# Designing a minibinder against AriR

The target is AriR, a two-component-system connector protein from Enterobacteriaceae.

Target sequence: MQTQPIIASLSDKTLENFFSRSGEAMAEEAKLLGDVAQEMLAVGMPLTNKNLIICLIKSLDCAEGVVQADIIRKTLEIVVSHTSDDF

Starting binder: SSSAEEKERRIKKNLRKAAKELMEMEEIAEEEEEEMTEEERKEYRKMKRSIRRNLLRLLRMLREVAGGESEEELRRMRRRARRAAAQ

Predicted complex (target, then binder):
Amino acid sequence: MQTQPIIASLSDKTLENFFSRSGEAMAEEAKLLGDVAQEMLAVGMPLTNKNLIICLIKSLDCAEGVVQADIIRKTLEIVVSHTSDDF
Amino acid sequence: SSSAEEKERRIKKNLRKAAKELMEMEEIAEEEEEEMTEEERKEYRKMKRSIRRNLLRLLRMLREVAGGESEEELRRMRRRARRAAAQ
Repeated sequence: MQTQPIIASLSDKTLENFFSRSGEAMAEEAKLLGDVAQEMLAVGMPLTNKNLIICLIKSLDCAEGVVQADIIRKTLEIVVSHTSDDF
Repeated sequence: SSSAEEKERRIKKNLRKAAKELMEMEEIAEEEEEEMTEEERKEYRKMKRSIRRNLLRLLRMLREVAGGESEEELRRMRRRARRAAAQ
């Protein structure tokens, strides 16, 4: 199983737990989320679920092909589903 | 037109709108958080909850409209893409 180390740095333990339990089934989603979080750090954007959602929606607009779009959409579903009402 | 492609574009447009609303709400909260009344904070949380629910609804709609591929077919396509990348 590949869990991206940066996901553990998020304050949202539920996302880390989800990817840890999902194993290989969600490896591409975990990698995508980790890549997005790394890019956010590079530009000084806070690592919040709100900002992850915003960046993932932007990525979805630029998706190339059905496979990429499916990975982005499922990653979005995971993050939104595991985000508390408080954001 | 009322094509599936037009519906997909409308859903993506609404996703971007929801993300923009989320960004705007967080900017207001950051500037006014200590000045907000308890009632304003409750309304703020209620609005954030509404945006989250709308995002999940839009993502569900997008999954139902985007392409004609079943979840099973998408899993096969992703497996093939992983194998191609490993070579």

All structures and binding changes here are computed predictions, and none has been confirmed by measurement.

## 1. Is the E71D variant worth pursuing for binding?

Not for binding, which is predicted to stay about the same. In the binder's third helix, E71 forms a salt bridge with the target's K74 but sits near its like-charged D70. The shorter aspartate makes no steady contact. New contacts elsewhere, including binder R45 with target D86, may compensate. E71 stays.

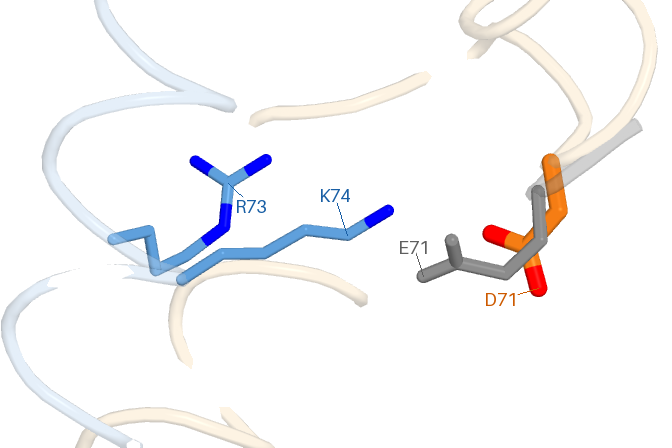
E71D beside the target's R73 and K74, with the old side chain in gray, the new one in orange and target residues in blue. Throughout, dashed lines are the polar contacts of just the one model drawn; the text counts only contacts that most of the models share.

## 2. Does the R63F variant lose affinity for the target?

Yes, predicted affinity falls sharply. R63, in the binder's second helix, packs against the target's R73 despite their shared positive charge. With phenylalanine, the complex cannot be modelled confidently, so there are no new contacts to interpret. R63 stays.

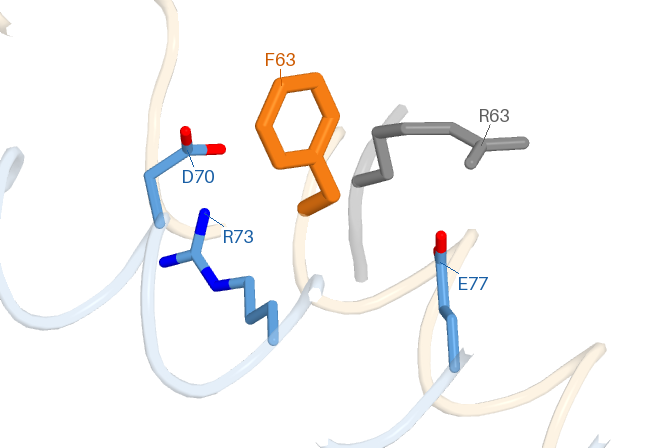
R63F with the target's D70, R73 and E77.

## 3. Is binding to the target worse or better with R78T?

Much worse, the prediction says. From the third helix, R78 forms salt bridges with the target's E28, E29 and D70 and lies against its V67 and I71. Threonine is short and neutral, and only grazes that hydrophobic pair. Losing both reach and charge probably explains the drop, so arginine is kept.

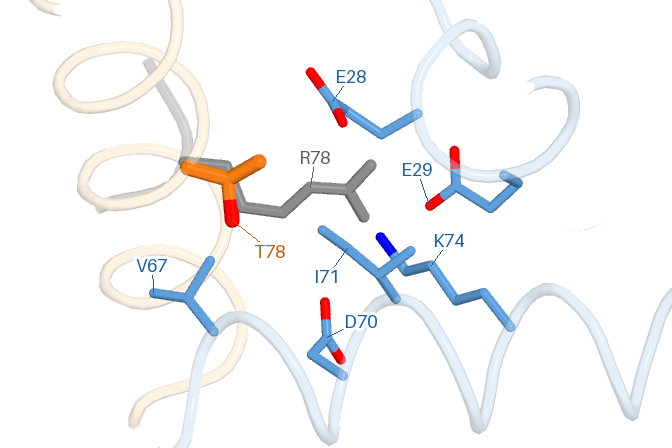
R78T among the target's E28, E29, V67, D70, I71 and K74.

## 4. Is the R52W variant a stronger binder than the best design so far?

No, it is predicted to be weaker. R52, in the second helix, rests on the target's V80, hydrogen-bonds to its T83 backbone and pairs with its D85. Tryptophan instead packs against the target's I53, T83 and F87, while binder K48 and R49 also lose contacts. The ring seems a poor trade for those polar links, and is dropped.

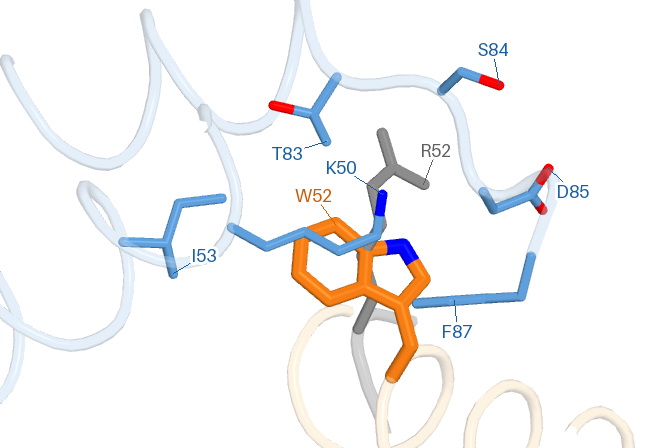
R52W with the target's I53, T83, D85 and F87, the old binder laid onto the new pose.

## 5. True or false: with L55A, the binder no longer binds as well as the best design so far.

True, it is expected to bind less well. L55, also in the second helix, covers the target's V80, which alanine can hardly reach. The loss of hydrophobic contact is the likely cost, and leucine remains.

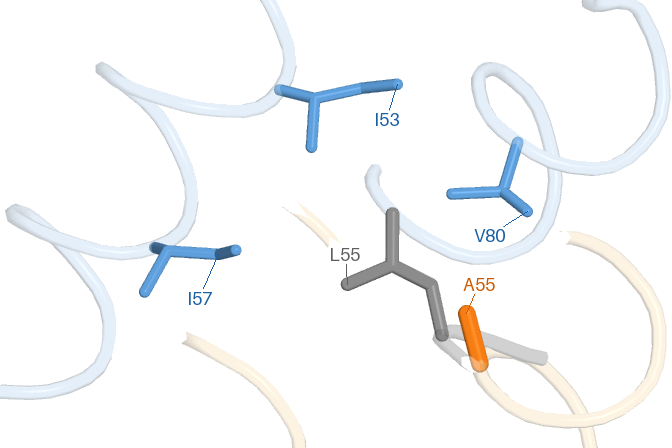
L55A near the target's I53, I57 and V80.

## 6. Is the L22D variant worth pursuing for binding?

Not for binding, as the prediction is essentially unchanged. L22, in the first helix, leans on the target's K50, whereas aspartate only brushes K50 and I53. A new salt bridge from binder E30 to that lysine may offset the lost packing. The mutation is not carried forward.

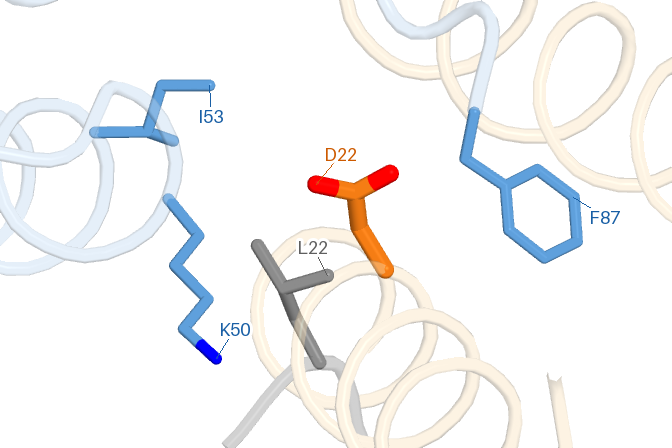
L22D with the target's K50, I53 and F87.

## 7. Does the R82Q variant lose affinity for the target?

Yes, the computed affinity drops. R82, in the third helix, lies against the target's E28 and forms a salt bridge with it. Glutamine is shorter and uncharged and keeps only a faint contact, suggesting that the charge pair matters. R82 is retained.

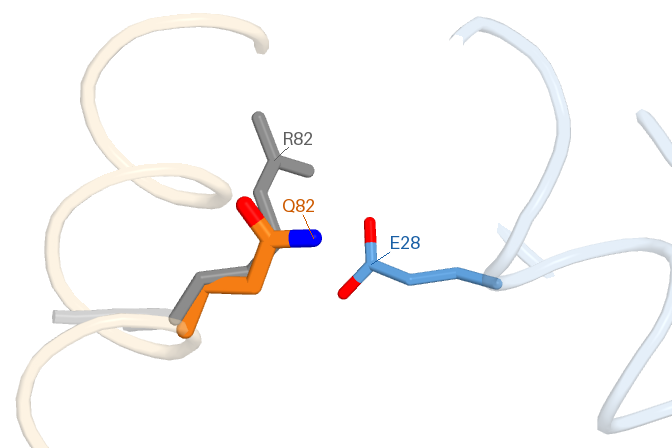
R82Q beside the target's E28.

## 8. Is binding to the target worse or better with L59M?

Worse, according to the prediction. At this second-helix position, leucine and methionine both pack against the target's L76 and E77, so the contacts don't explain the loss. Perhaps branched leucine fits more snugly than flexible methionine. L59 stays.

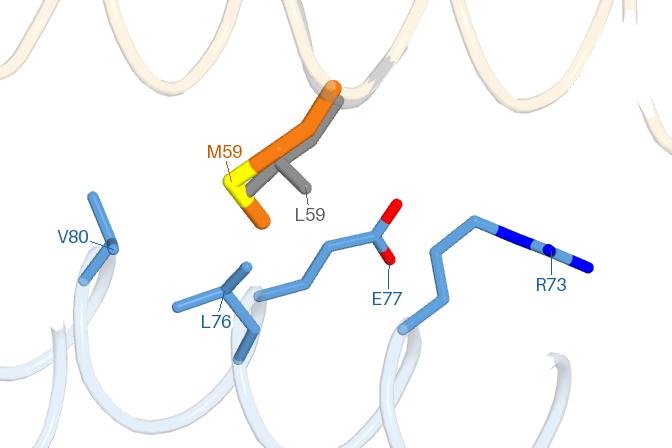
L59M with the target's R73, L76, E77 and V80.

## 9. Is the R52K variant a stronger binder than the best design so far?

Yes, it is predicted to be stronger. Lysine preserves what arginine does and tryptophan gives up: packing on the target's V80, the hydrogen bond to its T83 backbone and the salt bridge with its D85. Binder Y44 and R45 also pick up the target's D86. The slimmer cation may help this target loop settle against the second helix. R52K becomes the best design so far.

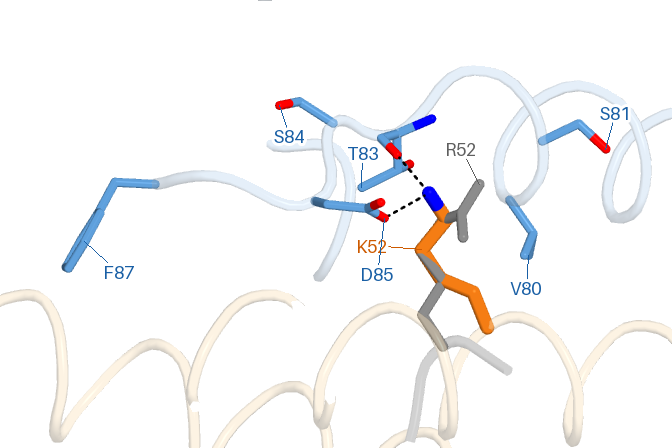
R52K with the target's V80, S81, T83, S84, D85 and F87.

## 10. True or false: with A29G, the binder no longer binds as well as the best design so far.

True, modelled binding weakens. In the best design so far, first-helix A29 touches the target's terminal F87. Glycine makes no lasting contact, and binder E33 and M36 also let go of that ring. Removing the methyl group probably disrupts the ring's resting place and may loosen the helix. Alanine stays.

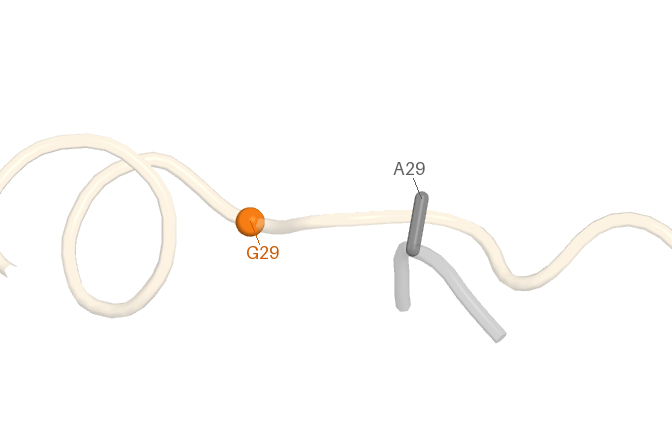
A29G, with the old binder laid onto the new pose and no target residue close enough to be drawn.

## 11. Is the R63M variant worth pursuing for binding?

No, it is predicted to bind far worse. Methionine still packs against the target's R73 and removes the like-charge pairing, while binder Y44 loses the target's D86. These contacts don't explain so large a loss. Since phenylalanine also fares badly, arginine's charged tip may matter here, and R63 is kept.

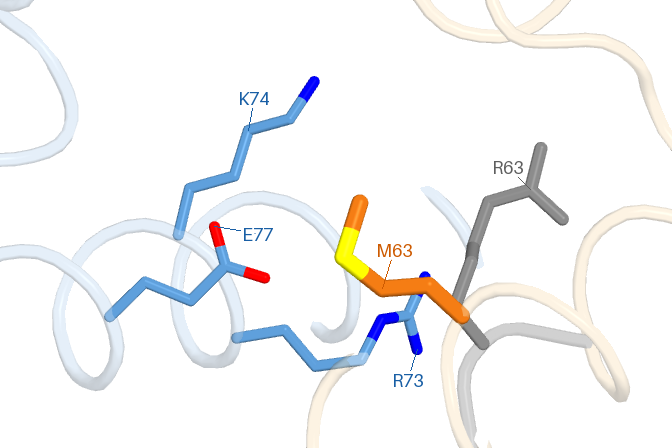
R63M beside the target's R73, K74 and E77.

## 12. Does the L15T variant lose affinity for the target?

Yes, the predicted loss is large. L15, in the first helix, packs against the target's I57, which threonine scarcely reaches. A small polar residue probably suits this hydrophobic spot poorly, and threonine is less comfortable in a helix. Leucine remains.

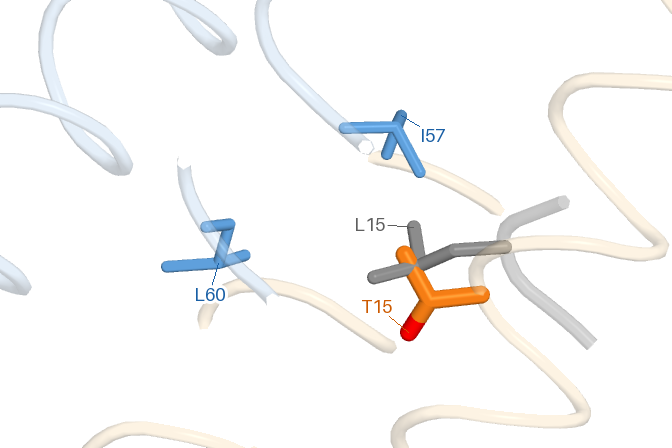
L15T near the target's I57 and L60.

## 13. Is binding to the target worse or better with M77F?

Worse, in the model. From the third helix, M77 lies across the target's V66 and V67. Phenylalanine only skims V67, and neighboring binder R78 loses its hold on the target's I71. The rigid ring seems less able to follow this surface, so methionine stays.

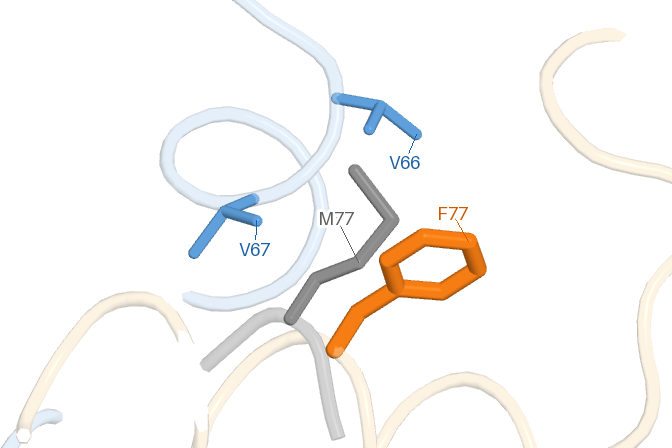
M77F with the target's V66 and V67.

## 14. Is the L22A variant a stronger binder than the best design so far?

No, it is predicted to be much weaker. In this design L22 only grazes the target's I53, while alanine packs against its K50. Elsewhere, binder A29, Y44 and K48 lose contacts with the target's F87, D86 and S84, respectively. Aspartate is tolerated here in the starting design, so a shift of that target loop may matter more than leucine's own packing. The mutation is discarded.

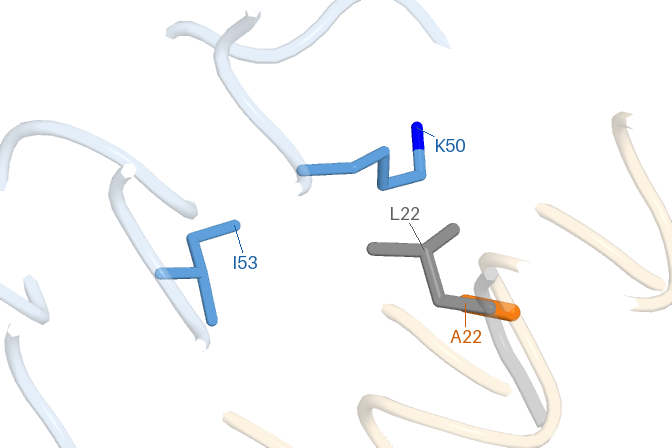
L22A beside the target's K50 and I53.

## 15. True or false: with L74F, the binder no longer binds as well as the best design so far.

True, predicted binding declines. The binder's L74, in the third helix, touches the target's V66 and D70, but phenylalanine keeps only D70. As at binder position 77, a ring appears to fit this patch less well than an aliphatic chain. L74 stays.

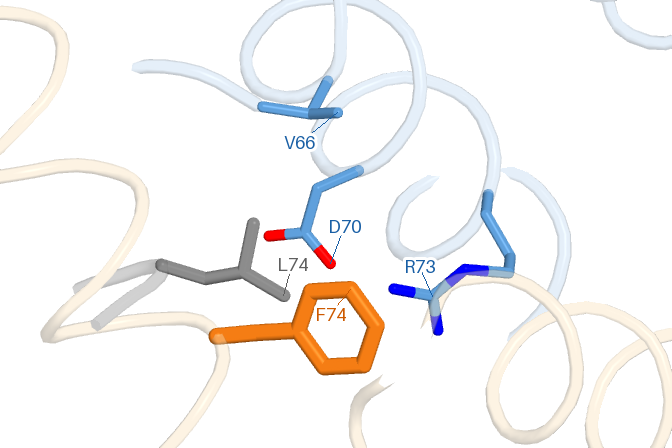
L74F with the target's V66, D70 and R73.

## 16. Is the K48I variant worth pursuing for binding?

Yes, it is predicted to bind better. K48, in the second helix, hydrogen-bonds to the target's backbone at S84 and D86 and packs against its S84 and D85. Isoleucine gives up the hydrogen bonds and nestles against the target's K50 and D85. Binder A19 also gains the target's I54 and I57, though binder L15 loses I57.

A neutral, branched side chain may sit more easily beside the target's lysine and help seat the first helix. K48I joins R52K in the best design so far.

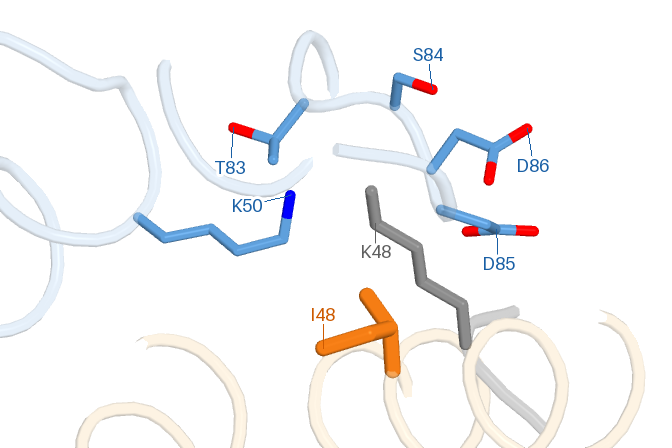
K48I with the target's K50, T83, S84, D85 and D86.

## 17. Does the A18E variant lose affinity for the target?

No, predicted affinity is roughly preserved. Neither alanine nor glutamate makes steady target contact from this first-helix position, which probably explains the tolerance, although binder A19 slips off the target's I54. The mutation is not adopted.

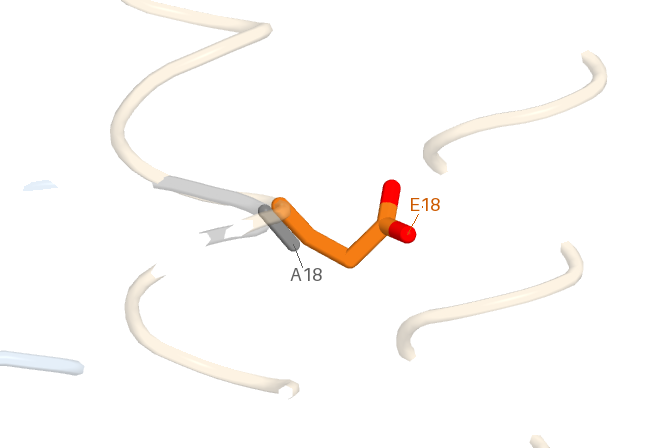
A18E, with no target residue close enough to be drawn.

## What AriR wants from a binder

The best design overall carries R52K and K48I. It has a confidently modelled interface and is predicted to bind far better than the starting binder.

Final binder: SSSAEEKERRIKKNLRKAAKELMEMEEIAEEEEEEMTEEERKEYRKMIRSIKRNLLRLLRMLREVAGGESEEELRRMRRRARRAAAQ

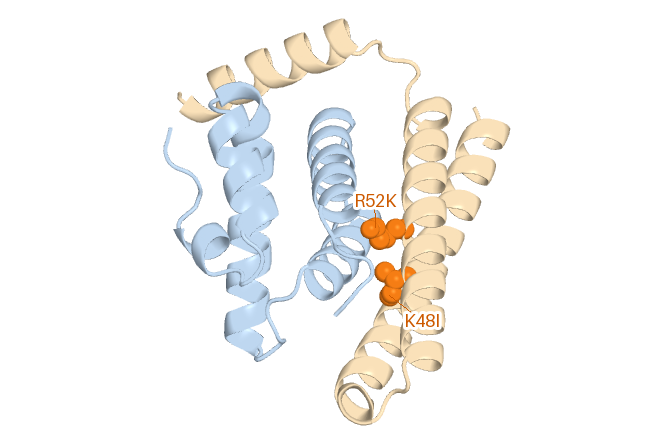
The final complex, with the target in pale blue, the binder in pale orange and side chains that differ from the start as orange spheres.

The predictions favor positive charge facing the target's acidic patches: binder R78 at E28, E29 and D70, binder R82 at E28, and binder K52 at D85. They also favor keeping binder R63, despite its like-charged neighbor on the target.

For packing, they favor aliphatic side chains. Binder I48 suits the target's K50 and D85, binder L55 and L59 cover its V80 and L76, and binder L74 and M77 fit around its V66 and D70. In the binder's first helix, A29 supports the target's F87, and L15 is best kept even though its direct contact is absent from the final model.

The changes to avoid are aromatic rings at binder positions 52, 63, 74 and 77, methionine at 59 or 63, shorter neutral residues at 78 or 82, and trimming side chains to threonine at 15, alanine at 22 or 55, or glycine at 29.